Substitutions in an antibody Fv designed against a RelE/ParE family toxin

The starting design is an antibody Fv that sits against a largely helical face of a type II toxin-antitoxin system RelE/ParE family toxin from Cytophagales, held there by the three CDR loops of its heavy chain. All structures and changes in binding described here come from computation, not experiment. Residues are numbered sequentially along each chain, without an antibody numbering scheme.

Target: MALQIIWTDEAKEEFRQTVAYLLDAFGDEVTEKHTDKLYHTLETLSQMPFIGKRHAEVPAIRQQVVRPYTVVCYTVVEEFLVVVNLKDSRKGGR

Starting design: VH: QVQLQESGPGLVKPSETLSVTCTVSGGSITGRLYAWGWIRQPPGKGLEWIGSIHPILGTNYNPSLKSRVTISVDTSKNQFSLKLSSVTAADTAVYYCARARMFFESGEDGGYYREFDHWGQGTLVTVSS VL: DIQMTQSPSTLSASVGDSVTITCRASQSISNYLAWYQQKPGKAPKLLIYKASKLQSGVPSRFSGSGSGTEFTLTISSLQPDDFATYYCQQGSMSSVTFGQGTKLEIK

In CDR-H1, heavy Thr30 rests on target Tyr39, heavy Arg32 spans target Phe15, Thr35, Asp36 and Tyr39, and heavy Leu33 lies against target Glu32. From CDR-H2, heavy His54, Ile56 and Leu57 gather around target Phe15. In CDR-H3, heavy Phe104 covers target Arg16, Val19 and Ala20, the backbone of heavy Glu105, Gly107 and Gly110 hydrogen-bonds to target Arg16, and heavy Arg101 forms a salt bridge with target Asp28. Each candidate is built on and compared with the reference, the best design up to that point, which is initially the starting design.

Heavy R32I with heavy E105Q scores level with the reference and is not retained. Heavy Ile32 keeps target Phe15 and Thr35 but gives up Tyr39 and the salt bridge to Asp36. Heavy Gln105 only grazes target Arg16 and Ala20, without the former backbone hydrogen bond, while heavy Phe104 gains target Phe15. Gains and losses may cancel, but the two substitutions cannot be judged separately.

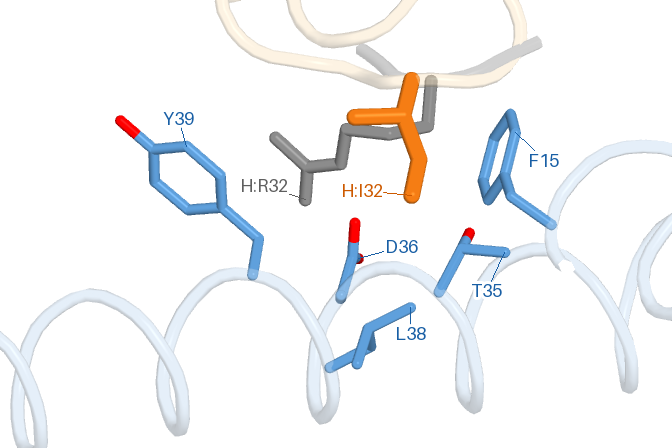
Heavy R32I near target Phe15, Thr35, Asp36, Leu38 and Tyr39, with the old side chain gray, the new one orange and the target residues blue. Dashes in these pictures mark polar contacts in a single prediction; the text follows the consensus of the predictions, so the two can differ.

Heavy R32N is inferior by the score. Asparagine touches target Thr35 and hydrogen-bonds to its backbone, but loses Phe15, Tyr39 and Asp36. A short polar side chain probably cannot replace the cover that arginine's aliphatic stem gives the two aromatic rings.

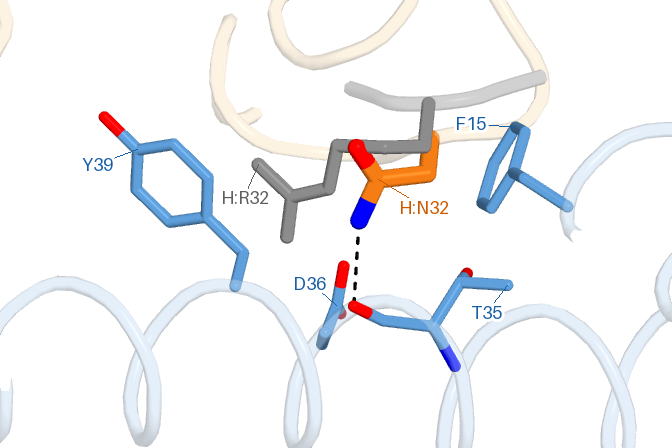
Heavy R32N beside target Phe15, Thr35, Asp36 and Tyr39.

The pair heavy G31R and heavy P55L scores above the reference and replaces it. Where glycine made no lasting contact, heavy Arg31 lies along target Glu32 and forms a salt bridge with it. Heavy position 55, in CDR-H2, has no stable contact as either proline or leucine. The new charge pair is the more visible explanation, although an effect of the leucine on loop shape cannot be excluded.

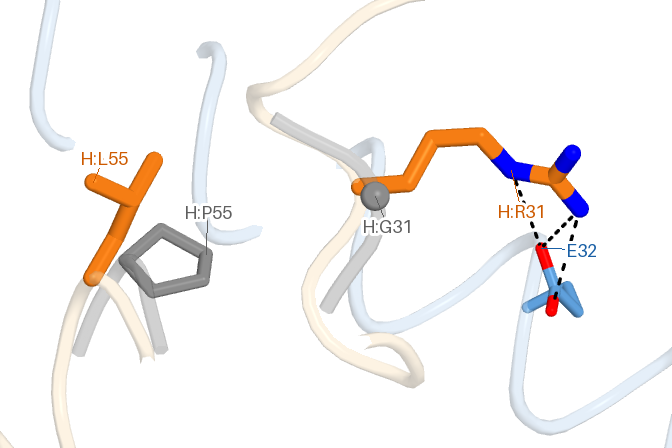
Heavy G31R and P55L, shown with target Glu32.

With heavy L33H, the design scores far below the reference. Histidine still rests on target Glu32, but heavy Phe104 loses a contact that it makes with target Leu23 in the reference. The rigid, polar ring may fit poorly where an aliphatic side chain sat, disturbing the packing of CDR-H3.

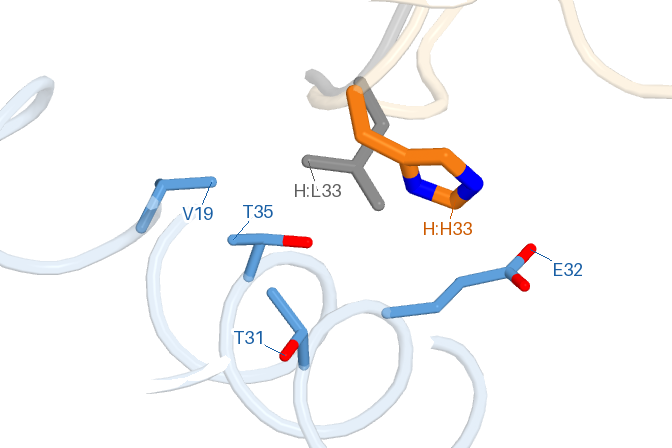
Heavy L33H among target Val19, Thr31, Glu32 and Thr35.

Heavy D109G leaves the score essentially unchanged and is set aside. Neither residue at this CDR-H3 position holds a contact with the target, so the carboxylate appears dispensable.

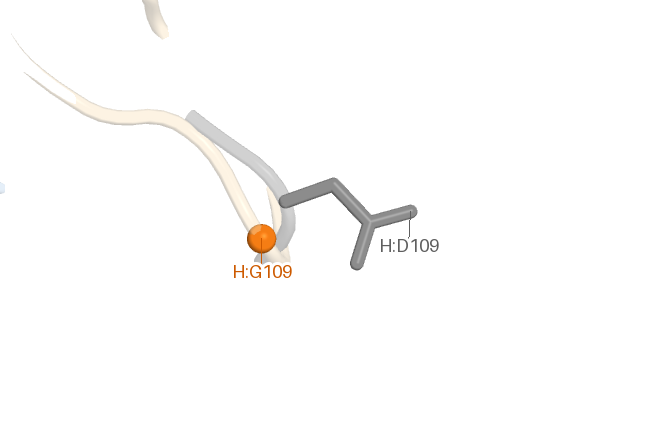
Heavy D109G, with no target residue near enough to be drawn.

Heavy S106A, in the same loop, scores about even with the reference and is not kept. Serine brushes target Ala20 and Asp24, and alanine brushes only Ala20. A hydroxyl so loosely engaged seems to contribute little.

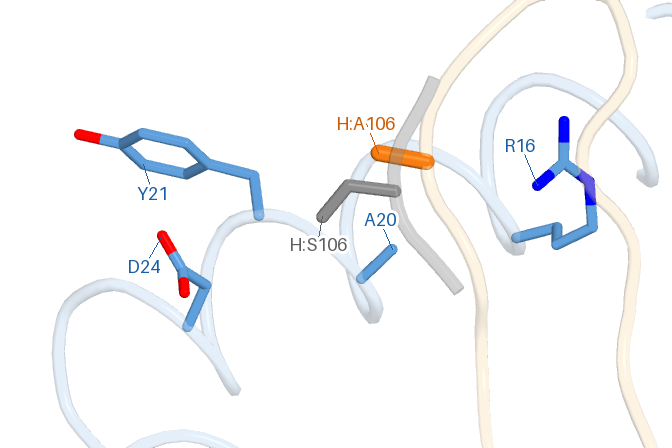
Heavy S106A near target Arg16, Ala20, Tyr21 and Asp24.

The candidate carrying heavy L57I scores below the reference. Leucine lies against target Lys12 and Phe15, whereas isoleucine only skims Lys12. The two are equal in size, so shape is the likely cause: branching next to the backbone leaves less bulk at the tip to reach the aromatic ring.

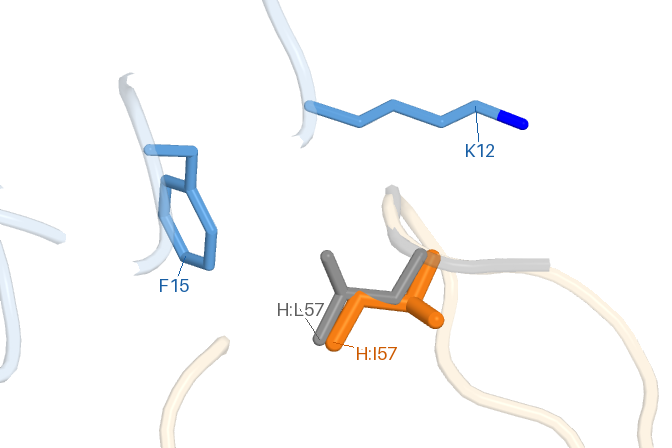
Heavy L57I beside target Lys12 and Phe15.

Heavy T30N is superior by the score and becomes the reference. Asparagine rests on target Tyr39 as threonine did, and heavy Arg32 recovers its salt bridge with target Asp36, which had lapsed in the preceding reference. The amide may suit the tyrosine's polar edge or help position CDR-H1, though the contacts do not settle this.

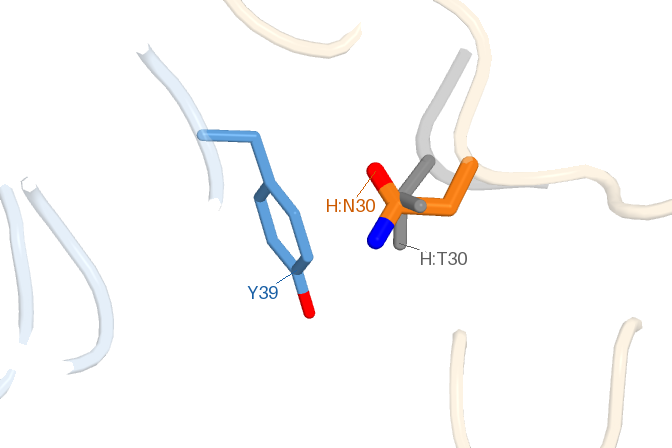
Heavy T30N next to target Tyr39.

Heavy F104Q is inferior by a wide margin. Phenylalanine covers target Arg16, Val19, Ala20 and Leu23, while glutamine makes only glancing contact with the last two. The pose also shifts: heavy Ile56 meets target Tyr39, heavy Leu57 exchanges target Lys12 for Trp7, and heavy Phe103 reaches target Phe15. These new contacts do not compensate, suggesting that a large nonpolar group on this helical patch anchors the Fv.

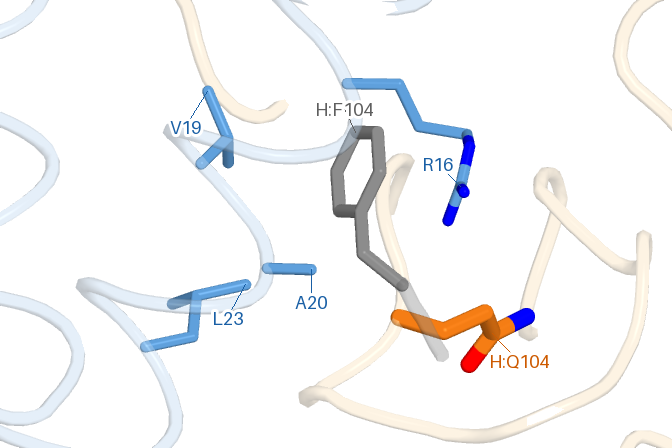
Heavy F104Q against target Arg16, Val19, Ala20 and Leu23.

Combining heavy L33H with heavy E108K gives a candidate that scores far below the reference. Heavy His33 again keeps target Glu32, but heavy Arg32 loses target Thr35 and its salt bridge to Asp36, which heavy Arg31 takes up. Heavy position 108 stays peripheral, grazing target Glu13, Arg16 and Gln17 as glutamate and the first two as lysine. Since L33H alone causes a large drop, it probably accounts for much of this one, and the effect of the charge reversal is unresolved.

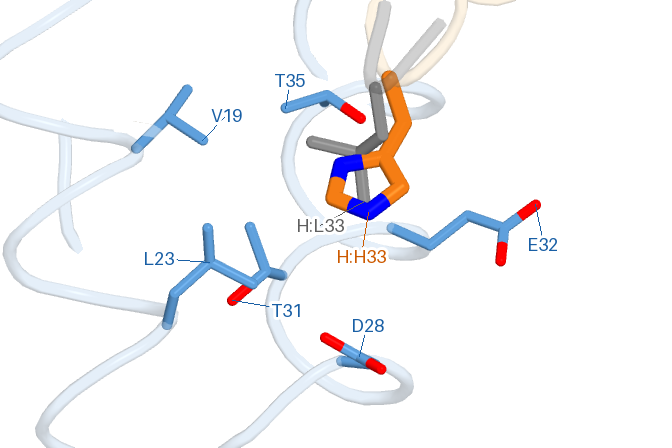
Heavy L33H with target Val19, Leu23, Asp28, Thr31, Glu32 and Thr35.

Heavy R101N is markedly inferior by the score. The contacts offer no explanation, as neither residue engages the target consistently here. Arginine did pair with target Asp28 in the starting design, so it may supply a longer-range attraction, or it may support the conformation of CDR-H3.

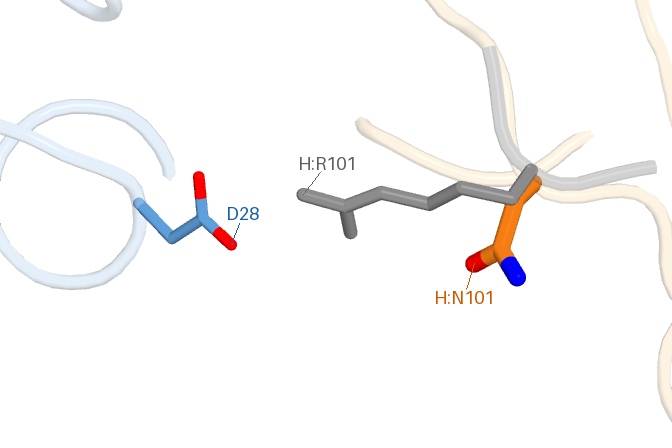
Heavy R101N near target Asp28.

Heavy R32L scores above the reference and is carried forward. Leucine keeps target Phe15, Thr35 and Tyr39 and adds Leu38. It cannot bridge to target Asp36, but heavy Arg31 now does, and heavy Leu55 settles against target Tyr39. The site appears to favor a nonpolar side chain with enough reach, since asparagine lost both aromatic rings and isoleucine kept only one. Those candidates lacked heavy Arg31, however, so the gain may depend on having a neighbor to take over the salt bridge.

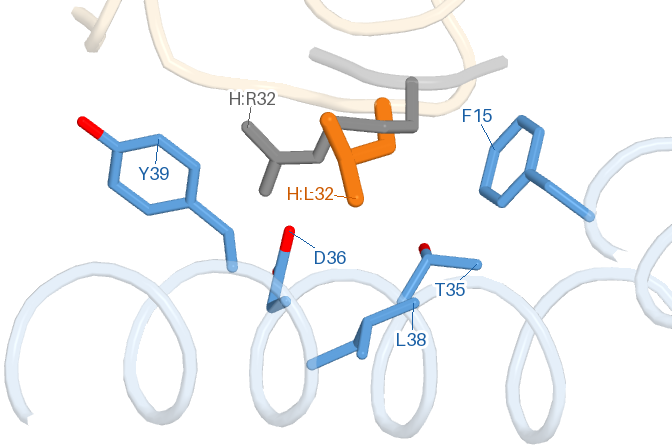
Heavy R32L among target Phe15, Thr35, Asp36, Leu38 and Tyr39.

Heavy L33I scores on a par with the reference, which stands. Leucine by now touches target Thr31, Glu32 and Thr35, and isoleucine retains only Glu32. Set beside histidine, this suggests that aliphatic character matters more here than the exact contacts.

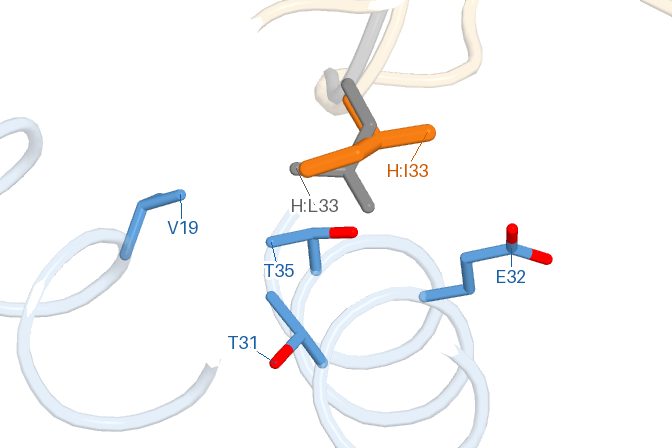
Heavy L33I near target Val19, Thr31, Glu32 and Thr35.

Heavy G111P makes no appreciable difference to the score and is not adopted. Glycine brushes target Arg16, and proline has no lasting contact. This part of CDR-H3 seems to tolerate a more restricted backbone without benefiting from it.

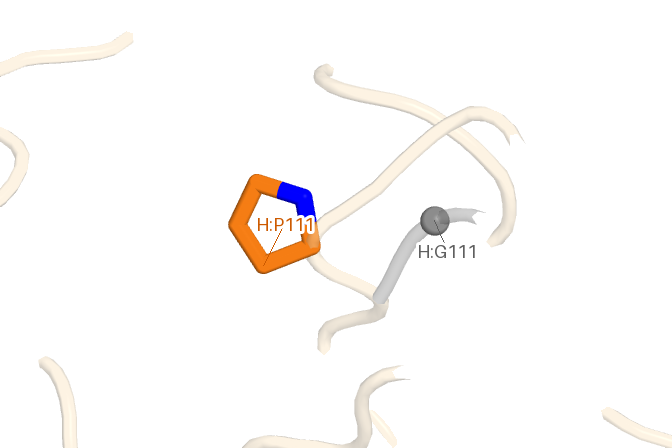
Heavy G111P, with the old binder laid onto the new pose and no target residue close enough to be drawn.

Heavy G111F also scores level with the reference and is dropped. The faint contact with target Arg16 disappears and the ring finds no stable partner, so its added nonpolar surface apparently goes unused.

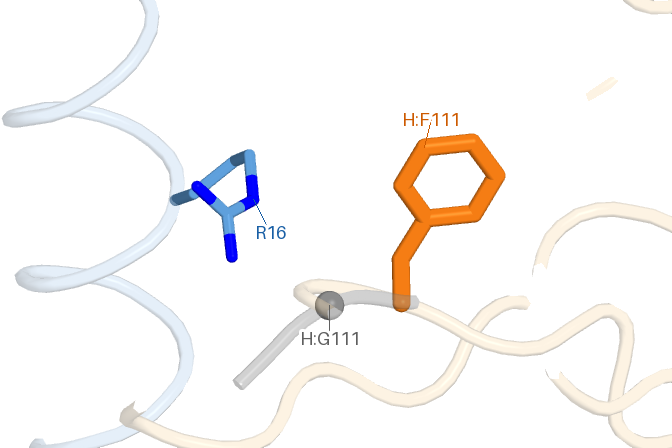
Heavy G111F near target Arg16.

Heavy S106M together with heavy G111K scores neither above nor below the reference and is not retained. Where serine only skimmed target Ala20, methionine lies across Ala20, Tyr21 and Asp24. Heavy Lys111 makes no lasting contact, and heavy Tyr112 gains target Arg16. Extra contact at the rim may be worth little, or one substitution may offset the other.

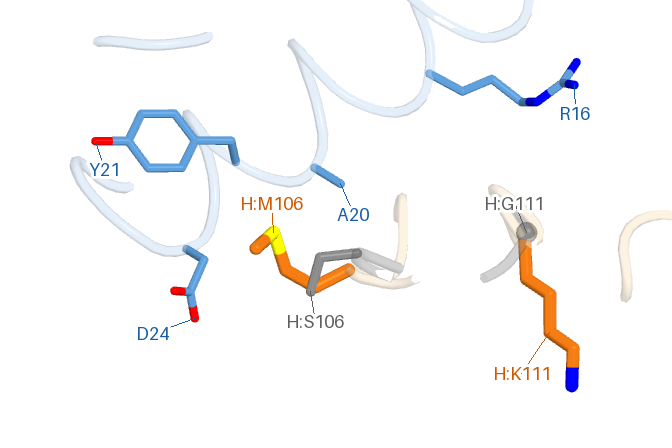
Heavy S106M and G111K with target Arg16, Ala20, Tyr21 and Asp24.

The best design overall carries heavy T30N, G31R, R32L and P55L, with the light chain unchanged. It scores far above the starting design, and its interface, in which heavy Asn30 also hydrogen-bonds to target Tyr39, is predicted with confidence.

Final design: VH: QVQLQESGPGLVKPSETLSVTCTVSGGSINRLLYAWGWIRQPPGKGLEWIGSIHLILGTNYNPSLKSRVTISVDTSKNQFSLKLSSVTAADTAVYYCARARMFFESGEDGGYYREFDHWGQGTLVTVSS VL: DIQMTQSPSTLSASVGDSVTITCRASQSISNYLAWYQQKPGKAPKLLIYKASKLQSGVPSRFSGSGSGTEFTLTISSLQPDDFATYYCQQGSMSSVTFGQGTKLEIK

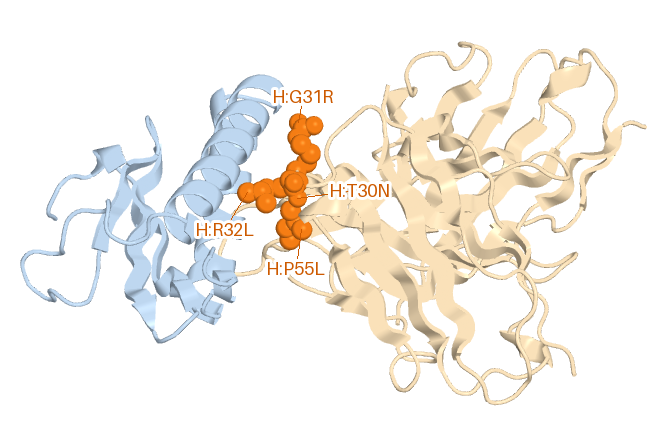
The final complex, with the target pale blue, the binder pale orange and the side chains that differ from the start as orange spheres.

The predictions favor a binder that covers two adjoining nonpolar patches on this target and pairs with the charges beside them. Target Phe15, Thr35, Leu38 and Tyr39 suit leucine at heavy 32, with leucine at heavy 57 also reaching Phe15, supported by heavy His54 and Ile56. Target Val19, Ala20 and Leu23 suit a large hydrophobic side chain such as heavy Phe104. Around these patches, the favored arrangement has arginine at heavy 31 for target Glu32 and Asp36, asparagine at heavy 30 for target Tyr39, an aliphatic residue at heavy 33, and the CDR-H3 backbone hydrogen-bonded to target Arg16. Heavy Arg101 is best kept despite its lack of a stable contact. The predictions disfavor small or medium polar replacements at heavy 32 and 104, histidine at heavy 33 and isoleucine at heavy 57, and they show no gain from the substitutions tried at heavy 106, 109 and 111.